Changes to a minibinder against an Lrp/AsnC family transcriptional regulator

The target is an Lrp/AsnC family transcriptional regulator from Archaea, and the sequence shown may be only one domain of it.

Target sequence: MILKIYYRGYVLVRLKIIGKEWNVVDKLKGLKSTEAGEDWEITYATPTYGGWDLIIECSFTSLQELDKIVTYCRVDEDLSQWIEETLTLCGTKPNYPFE

Starting binder, 81 residues: MSRRERRRRRARAWSAFMRALQAPLDELVEGGGDYIFVIYDNDDETTARIIDPDGDGDDRTLTPDEFVAALAEILERIERS

The predicted pose of the binder on its target:
């Protein structure tokens, strides 16, 4: 049997610009892969209080897919102007537990 | 270098790091090691840490090259045990 492996990741975001939190959420919520052979999605995104401005939850099958999510935040014309830094957390335990 | 060019350069460096990690990640999953990769990224640098939730928790902040080397050391220890 070919086992498909899913990983869970979180991207914490700090913004350059006060007040863009919900704009980032609107750009990212519901975003998912459209290409054949890929299977990633942003499963949740919300502003937070504390040292980070947003948390983004994602599901993906490879680090190349995680790369696409984080790179989109860094190179998109709007997001790149709003986002200052990211902290990405990726657990190495496959298929745990939100899949 | 323009701001746009800097962002693209950073994206390429990020992608190279992710590519370097895929095979070690696959080996780690096969070996049963449960870790957390914590990867910090801003306009100037990428640094990373490997967290062992069962370990002592004294993790150093590593460059991408150091991270790959540290992961290779972990994989060698797993193979010996």
């Amino acid at each position: 049997m070919i086992l498909k492996i899913y990983y869970r990741g979180y991207v914490l975001v700090r913004l350059k610009i006060i007040g863009k939190e919900w704009n980032v959420v609107d750009k990212l919520k519901g975003l998912k892969s459209t290409e054949a052979g890929e299977d990633w999605e942003i499963t949740y995104a919300t502003p937070t209080y504390g040292g980070w401005d947003l948390i983004i939850e994602c599901s993906f099958t490879s680090l190349q897919e995680l790369d696409k999510i984080v790179t989109y935040c860094r190179v998109d014309e709007d997001l790149s102007q709003w986002i200052e830094e990211t902290l990405t957390l990726c657990g190495t335990k496959p298929n745990y537990p939100f899949e | 270098m323009s701001r746009r060019e800097r962002r693209r350069r950073r994206a390429r460096a990020w992608s190279a790091f992710m590519r370097a990690l895929q095979a070690p990640l696959d080996e780690l999953v096969e070996g049963g090691g449960d870790y957390i990769f914590v990867i910090y990224d801003n306009d100037d640098e990428t640094t990373a840490r490997i967290i062992d939730p069962d370990g002592d928790g004294d993790d150093r902040t590593l460059t991408p090259d150091e991270f790959v080397a540290a992961l290779a050391e972990i994989l060698e220890r797993i193979e010996r045990s």

Nobody measured binding here: the structures, the contacts and the effects of every change all come from a structure prediction model.

The first step made one change to the starting design, D41→E, in the binder's first strand. It is predicted to boost binding, and it was carried forward into the template. D41 formed a salt bridge with the target's R74 and paired backbone to backbone with the target's T86. E41 kept both contacts and also packed against R74. Glutamate carries the same negative charge on a longer side chain, which probably let it cover more of the arginine without giving up the charge pairing.

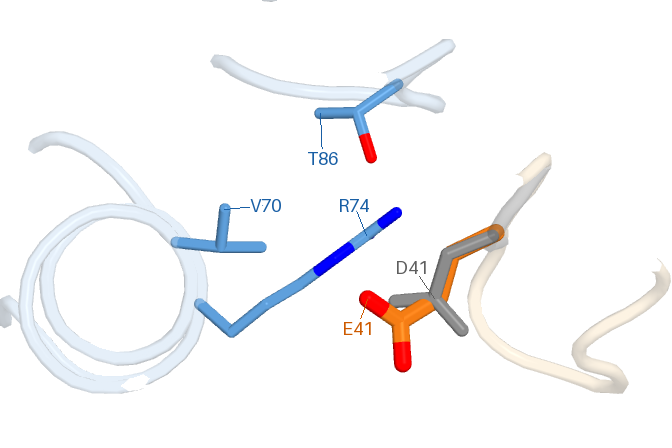
Close-up of D41→E, with the old side chain in gray, the new one in orange and the target's V70, R74 and T86 in blue. In every panel, a dashed line is a polar contact in that particular model; the text follows the consensus of the predictions, so the two can differ.

The second step tested Q22→Y on the binder's first helix. Predicted binding was greatly reduced, so the template stayed as it was. The Q22 side chain had hydrogen-bonded to the backbone of the target's L63 and rested against the target's S62. With tyrosine there, the model could not place the residue with confidence, so no new contacts can be read. A likely reason is size: a bulky aromatic ring may not fit where the slimmer glutamine did.

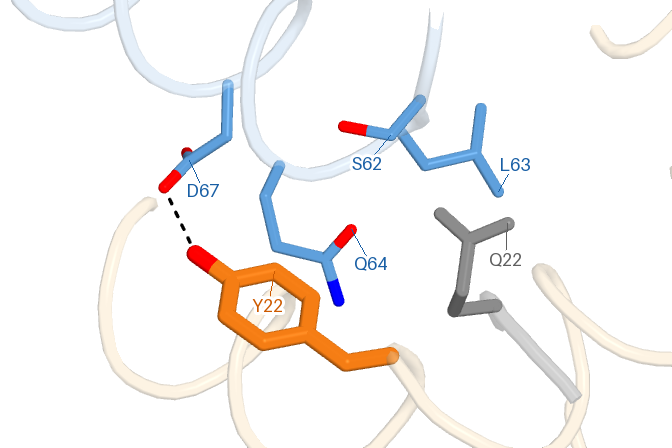
Close-up of Q22→Y, with the target's S62, L63, Q64 and D67.

Next came I39→F, in the middle of the binder's first strand. The calculation favored it over the template, and F39 was kept. I39 had met the target only through backbone pairing with T88. F39 preserved that pairing and added side-chain packing on T88. Elsewhere, the binder's D34 no longer packed on the target's K93, nor Y40 on the target's W52, so the gain came despite some losses. The larger aromatic side chain probably helped by offering more surface to the target's strand.

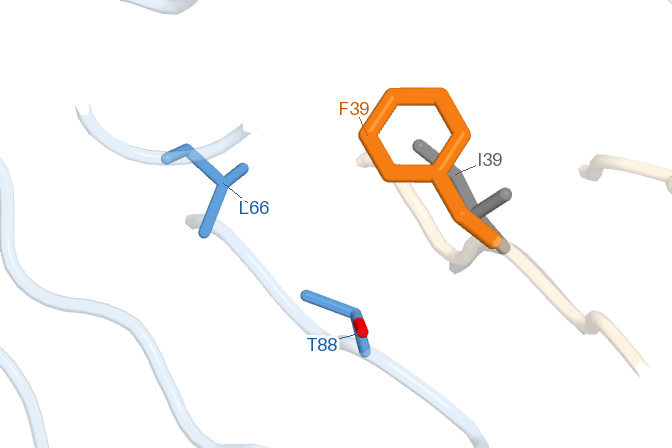
Close-up of I39→F, with the target's L66 and T88.

The following step combined W14→F + L25→F + V38→A, two changes on the first helix and one on the first strand. Together they are expected to enhance affinity, and all three entered the template. W14 had hydrogen-bonded to the target's D67 and packed on D67 and V70; F14 kept the packing but lost the hydrogen bond. L25 had packed on the target's Y7, L63 and T92, and F25 added C90 to that set. V38 had packed on the target's L87, whereas A38 made only marginal contact with L87, T88 and L89. The binder's V29 also gained packing on T92. The broader reach of F25 may have contributed, but the three changes were never separated, so none can be credited alone.

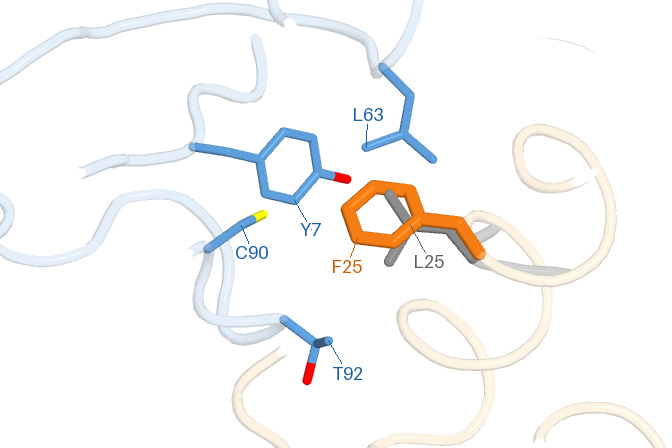
Close-up of L25→F, with the target's Y7, L63, C90 and T92.

Position 22 was then revisited with Q22→V. The calculation strongly disfavored it, and glutamine stayed in the template. In the template, Q22 both packed on the target's L63 and hydrogen-bonded to that residue's backbone. V22 kept the packing but lost the hydrogen bond. Valine's side chain is purely hydrophobic and cannot replace such a bond, which is the likeliest reason for the large predicted loss.

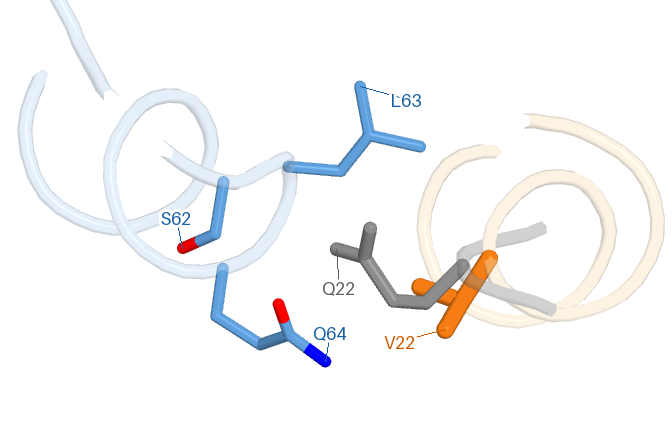
Close-up of Q22→V, with the target's S62, L63 and Q64.

The step after that joined Y40→R + N42→T + P53→V, two changes in the first strand and one in a loop. Predicted binding was essentially unchanged, and none of them was carried forward. Y40 had packed on and hydrogen-bonded to the target's E85; R40 kept the packing and replaced the hydrogen bond with a salt bridge. T42 retained the backbone hydrogen bond that N42 made to the target's R74, and it also packed on E85. Position 53 had no steady contact with the target before or after. One polar interaction with E85 probably stood in for another, though the grouping leaves each change's own effect open.

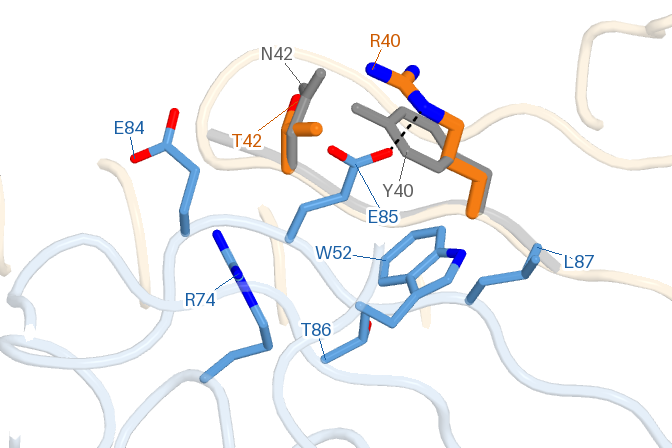
Close-up of Y40→R and N42→T, with the target's W52, R74, E84, E85, T86 and L87.

Three changes came together in the next step: Q22→T + F37→Y + F39→W, one on the first helix and two on the first strand. Predicted binding fell sharply, and the template was left alone. Before the changes, Q22 hydrogen-bonded to the backbone of the target's L63 and packed on it. F37 paired backbone to backbone with the target's C90 and packed on T92, while F39 paired with T88 and packed on it. None of the three replacements was placed with confidence, so the cause cannot be assigned to any one of them or read from new contacts.

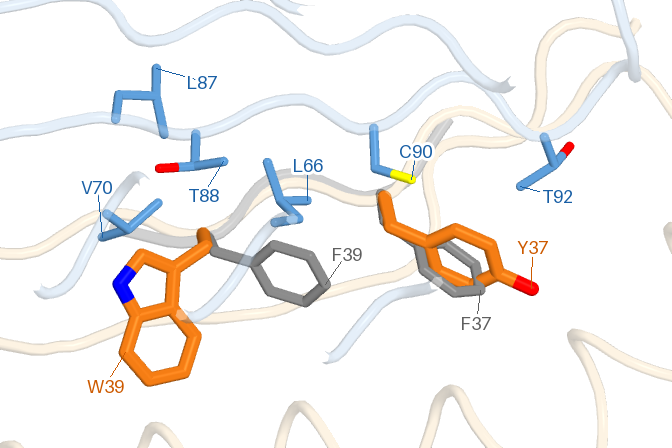
Close-up of F37→Y and F39→W, with the target's L66, V70, L87, T88, C90 and T92.

The loop before the first strand was tested with D34→N. It left predicted binding about where it was, and aspartate stayed. In the template D34 only grazed the target's T92 and K93, and N34 did the same. The change removed a negative charge near a lysine, but contact this slight probably gave that charge little influence.

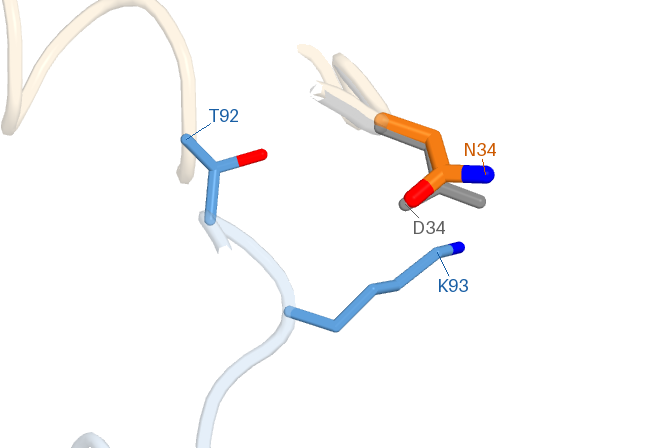
Close-up of D34→N, with the target's T92 and K93.

One residue earlier in that loop, G33→A was tried. The model expects no real difference in affinity, and glycine was retained. G33 used its backbone to hydrogen-bond to the target's T92, and A33 did the same. Small new contacts appeared nearby, with D34 packing on the target's K93 and F37 on its C90, but they brought no predicted benefit. Since the key contact here belongs to the backbone, adding one methyl group probably altered little.

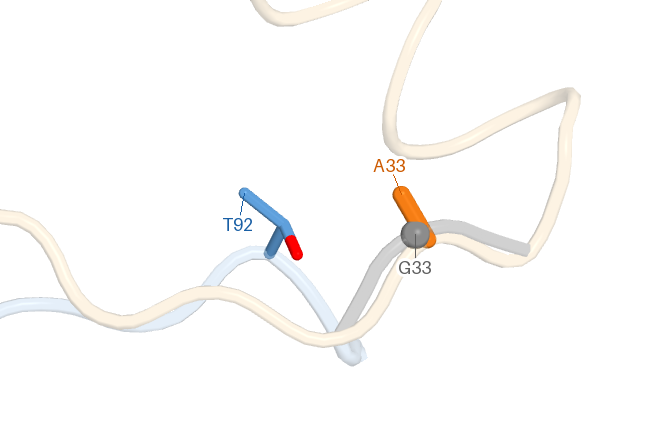
Close-up of G33→A, with the target's T92.

Y40→R was then made alone. On its own it left predicted binding level with the template, and tyrosine remained. R40 again packed on the target's E85 and exchanged the tyrosine's hydrogen bond for a salt bridge. It also came near the target's R14, a residue of the same charge, while the binder's N42 gained a hydrogen bond to E85. The attraction to E85 may have been offset by repulsion from R14, or the salt bridge may simply have been worth no more than the bond it replaced.

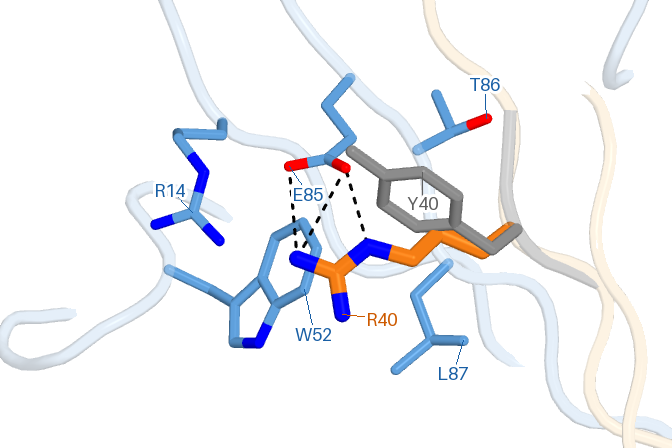
Close-up of Y40→R, with the target's R14, W52, E85, T86 and L87.

On the first helix, a further step grouped R7→E + A11→Y + R19→I. Predicted binding was reduced, and the template kept its original residues. R7 had packed on the target's S80 while lying near K16, a target residue of like charge. E7 removed that clash of charges but lost steady contact altogether. A11 had only brushed the target's T71 and V75, and Y11 held no steady contact; position 19 stayed at the margin near Q64. The lost packing at position 7 may have mattered, but the contacts do not settle which change was responsible.

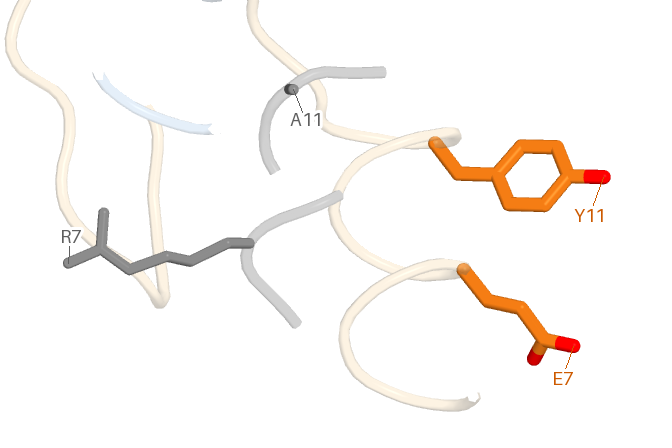
Close-up of R7→E and A11→Y, with the old binder laid onto the new pose; no target residue is near enough to be drawn.

The next change, R80→A, sat near the end of the binder's second helix. Predicted binding was unchanged, and arginine stayed in place. Neither residue had a steady contact with the target. That fits the flat result: a side chain away from the interface has little direct say in binding.

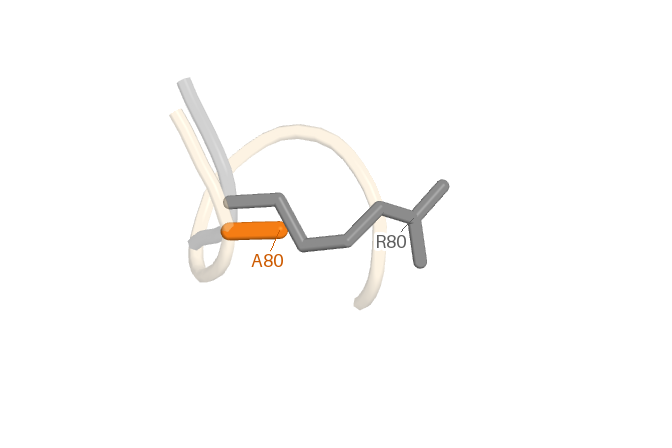
Close-up of R80→A, where no target residue is near enough to be drawn.

S15→Y + G33→Y + N42→Q followed, spread over the first helix, the loop and the first strand. The combination is predicted to diminish binding, and it was not carried forward. S15 had hydrogen-bonded to the target's D67, whereas Y15 only packed on it. Y33 kept the backbone hydrogen bond to T92. N42's backbone hydrogen bond to the target's R74 disappeared, and Q42 packed on E85 instead. Y40 also lost its hydrogen bond to E85, and the binder's R10 moved close to the like-charged R74. Fewer polar contacts may explain the drop, but the share of each change is unknown.

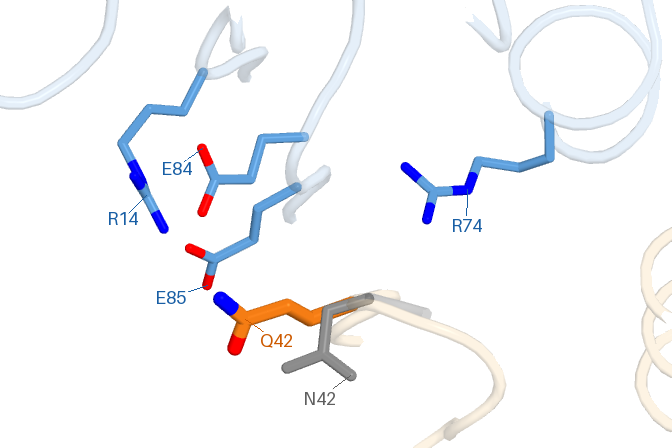
Close-up of N42→Q, with the target's R14, R74, E84 and E85.

Another combination was Q22→S + F25→L + Y40→R. Predicted binding held steady, and the template did not change. S22 lost the contacts with the target's L63 but formed a hydrogen bond to Q64. L25 still packed on Y7, L63 and T92, though no longer on C90. R40 once more met E85 through packing and a salt bridge. Serine is small and polar, so it could replace one hydrogen bond with another, which may be why this set escaped the large losses seen with tyrosine and valine at position 22.

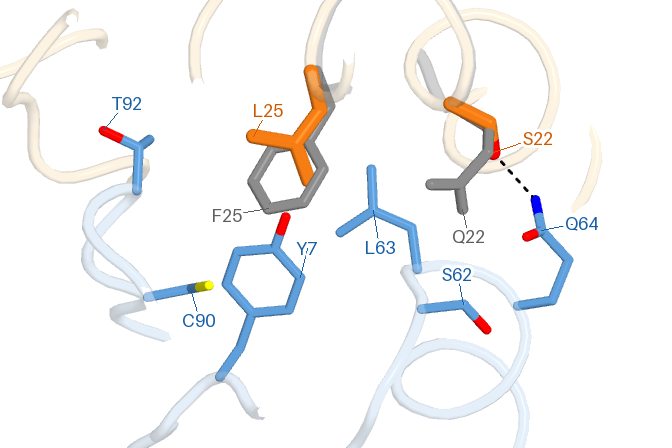
Close-up of Q22→S and F25→L, with the target's Y7, S62, L63, Q64, C90 and T92.

F37→A returned to the first strand. Predicted binding dropped by a large margin, and phenylalanine was kept. A37 still paired backbone to backbone with the target's C90, but the packing of F37 on T92 was gone. Because the strand pairing survived, the loss most likely reflects the missing aromatic bulk.

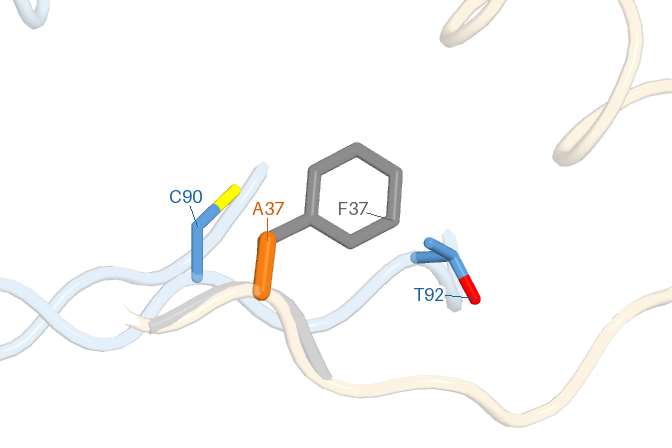
Close-up of F37→A, with the target's C90 and T92.

R19→Q, on the first helix, was tried by itself. It made no appreciable difference to predicted binding, and arginine stayed. R19 had barely reached the target's Q64, and Q19 made no steady contact. With so little contact to lose, a flat result is unsurprising.

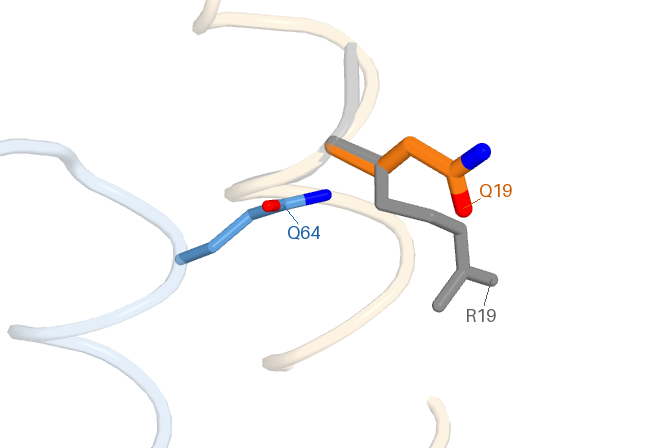
Close-up of R19→Q, with the target's Q64.

The best design by prediction is therefore the starting binder with D41→E, I39→F, W14→F, L25→F and V38→A, and its predicted improvement over the start is large.

Final binder: MSRRERRRRRARAFSAFMRALQAPFDELVEGGGDYIFAFYENDDETTARIIDPDGDGDDRTLTPDEFVAALAEILERIERS

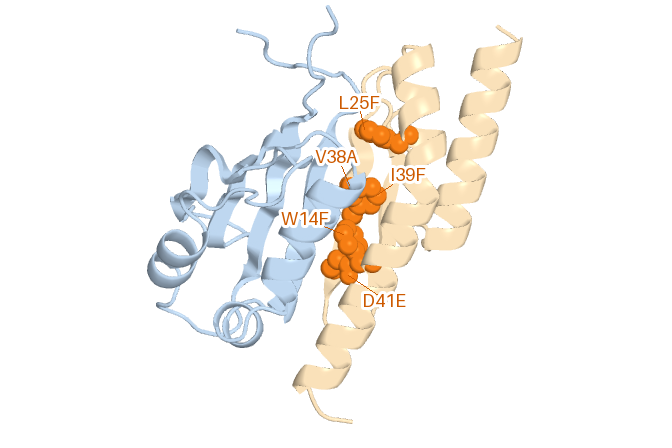
The whole final complex, with the target in pale blue, the binder in pale orange and the side chains that differ from the start as orange spheres.

What the predictions favor for this target is a binder that lays one helix and one strand against it. On the helix, positions 14, 18, 21, 25, 28 and 29 carry hydrophobic side chains that pack around the target's Y7, L63, D67, V70 and T92. Phenylalanine at 14 and 25 belonged to a favored set, although leucine at 25 was tolerated in a set that came out level.

Position 22 calls for a polar side chain of modest size that can hydrogen-bond near L63 and Q64. Glutamine did this, and serine was accepted alongside other changes. Valine and tyrosine are best avoided there; threonine failed only in company, so its own effect is uncertain.

On the strand, position 37 needs its aromatic bulk, and alanine there was heavily disfavored. Phenylalanine was also preferred to isoleucine at 39. Tyrosine at 37 and tryptophan at 39 were tested only within a failed set, so neither can be judged alone. Position 40 accepts either tyrosine or arginine opposite E85.

The target's K16 and R74 make acidic side chains sensible nearby. D43 bridges to both, and glutamate was favored over aspartate at 41, although its salt bridge to R74 is not among the contacts of the final model. Reversing the charge at position 7 did not pay off in the one set that tried it, even with K16 close by.

Positions 19, 34 and 80 tolerated single changes with little predicted effect, as did 33 when glycine became alanine. They look like poor places to seek large gains, and the better course is to protect the helix packing, the polar contact at 22 and the aromatic residues of the strand.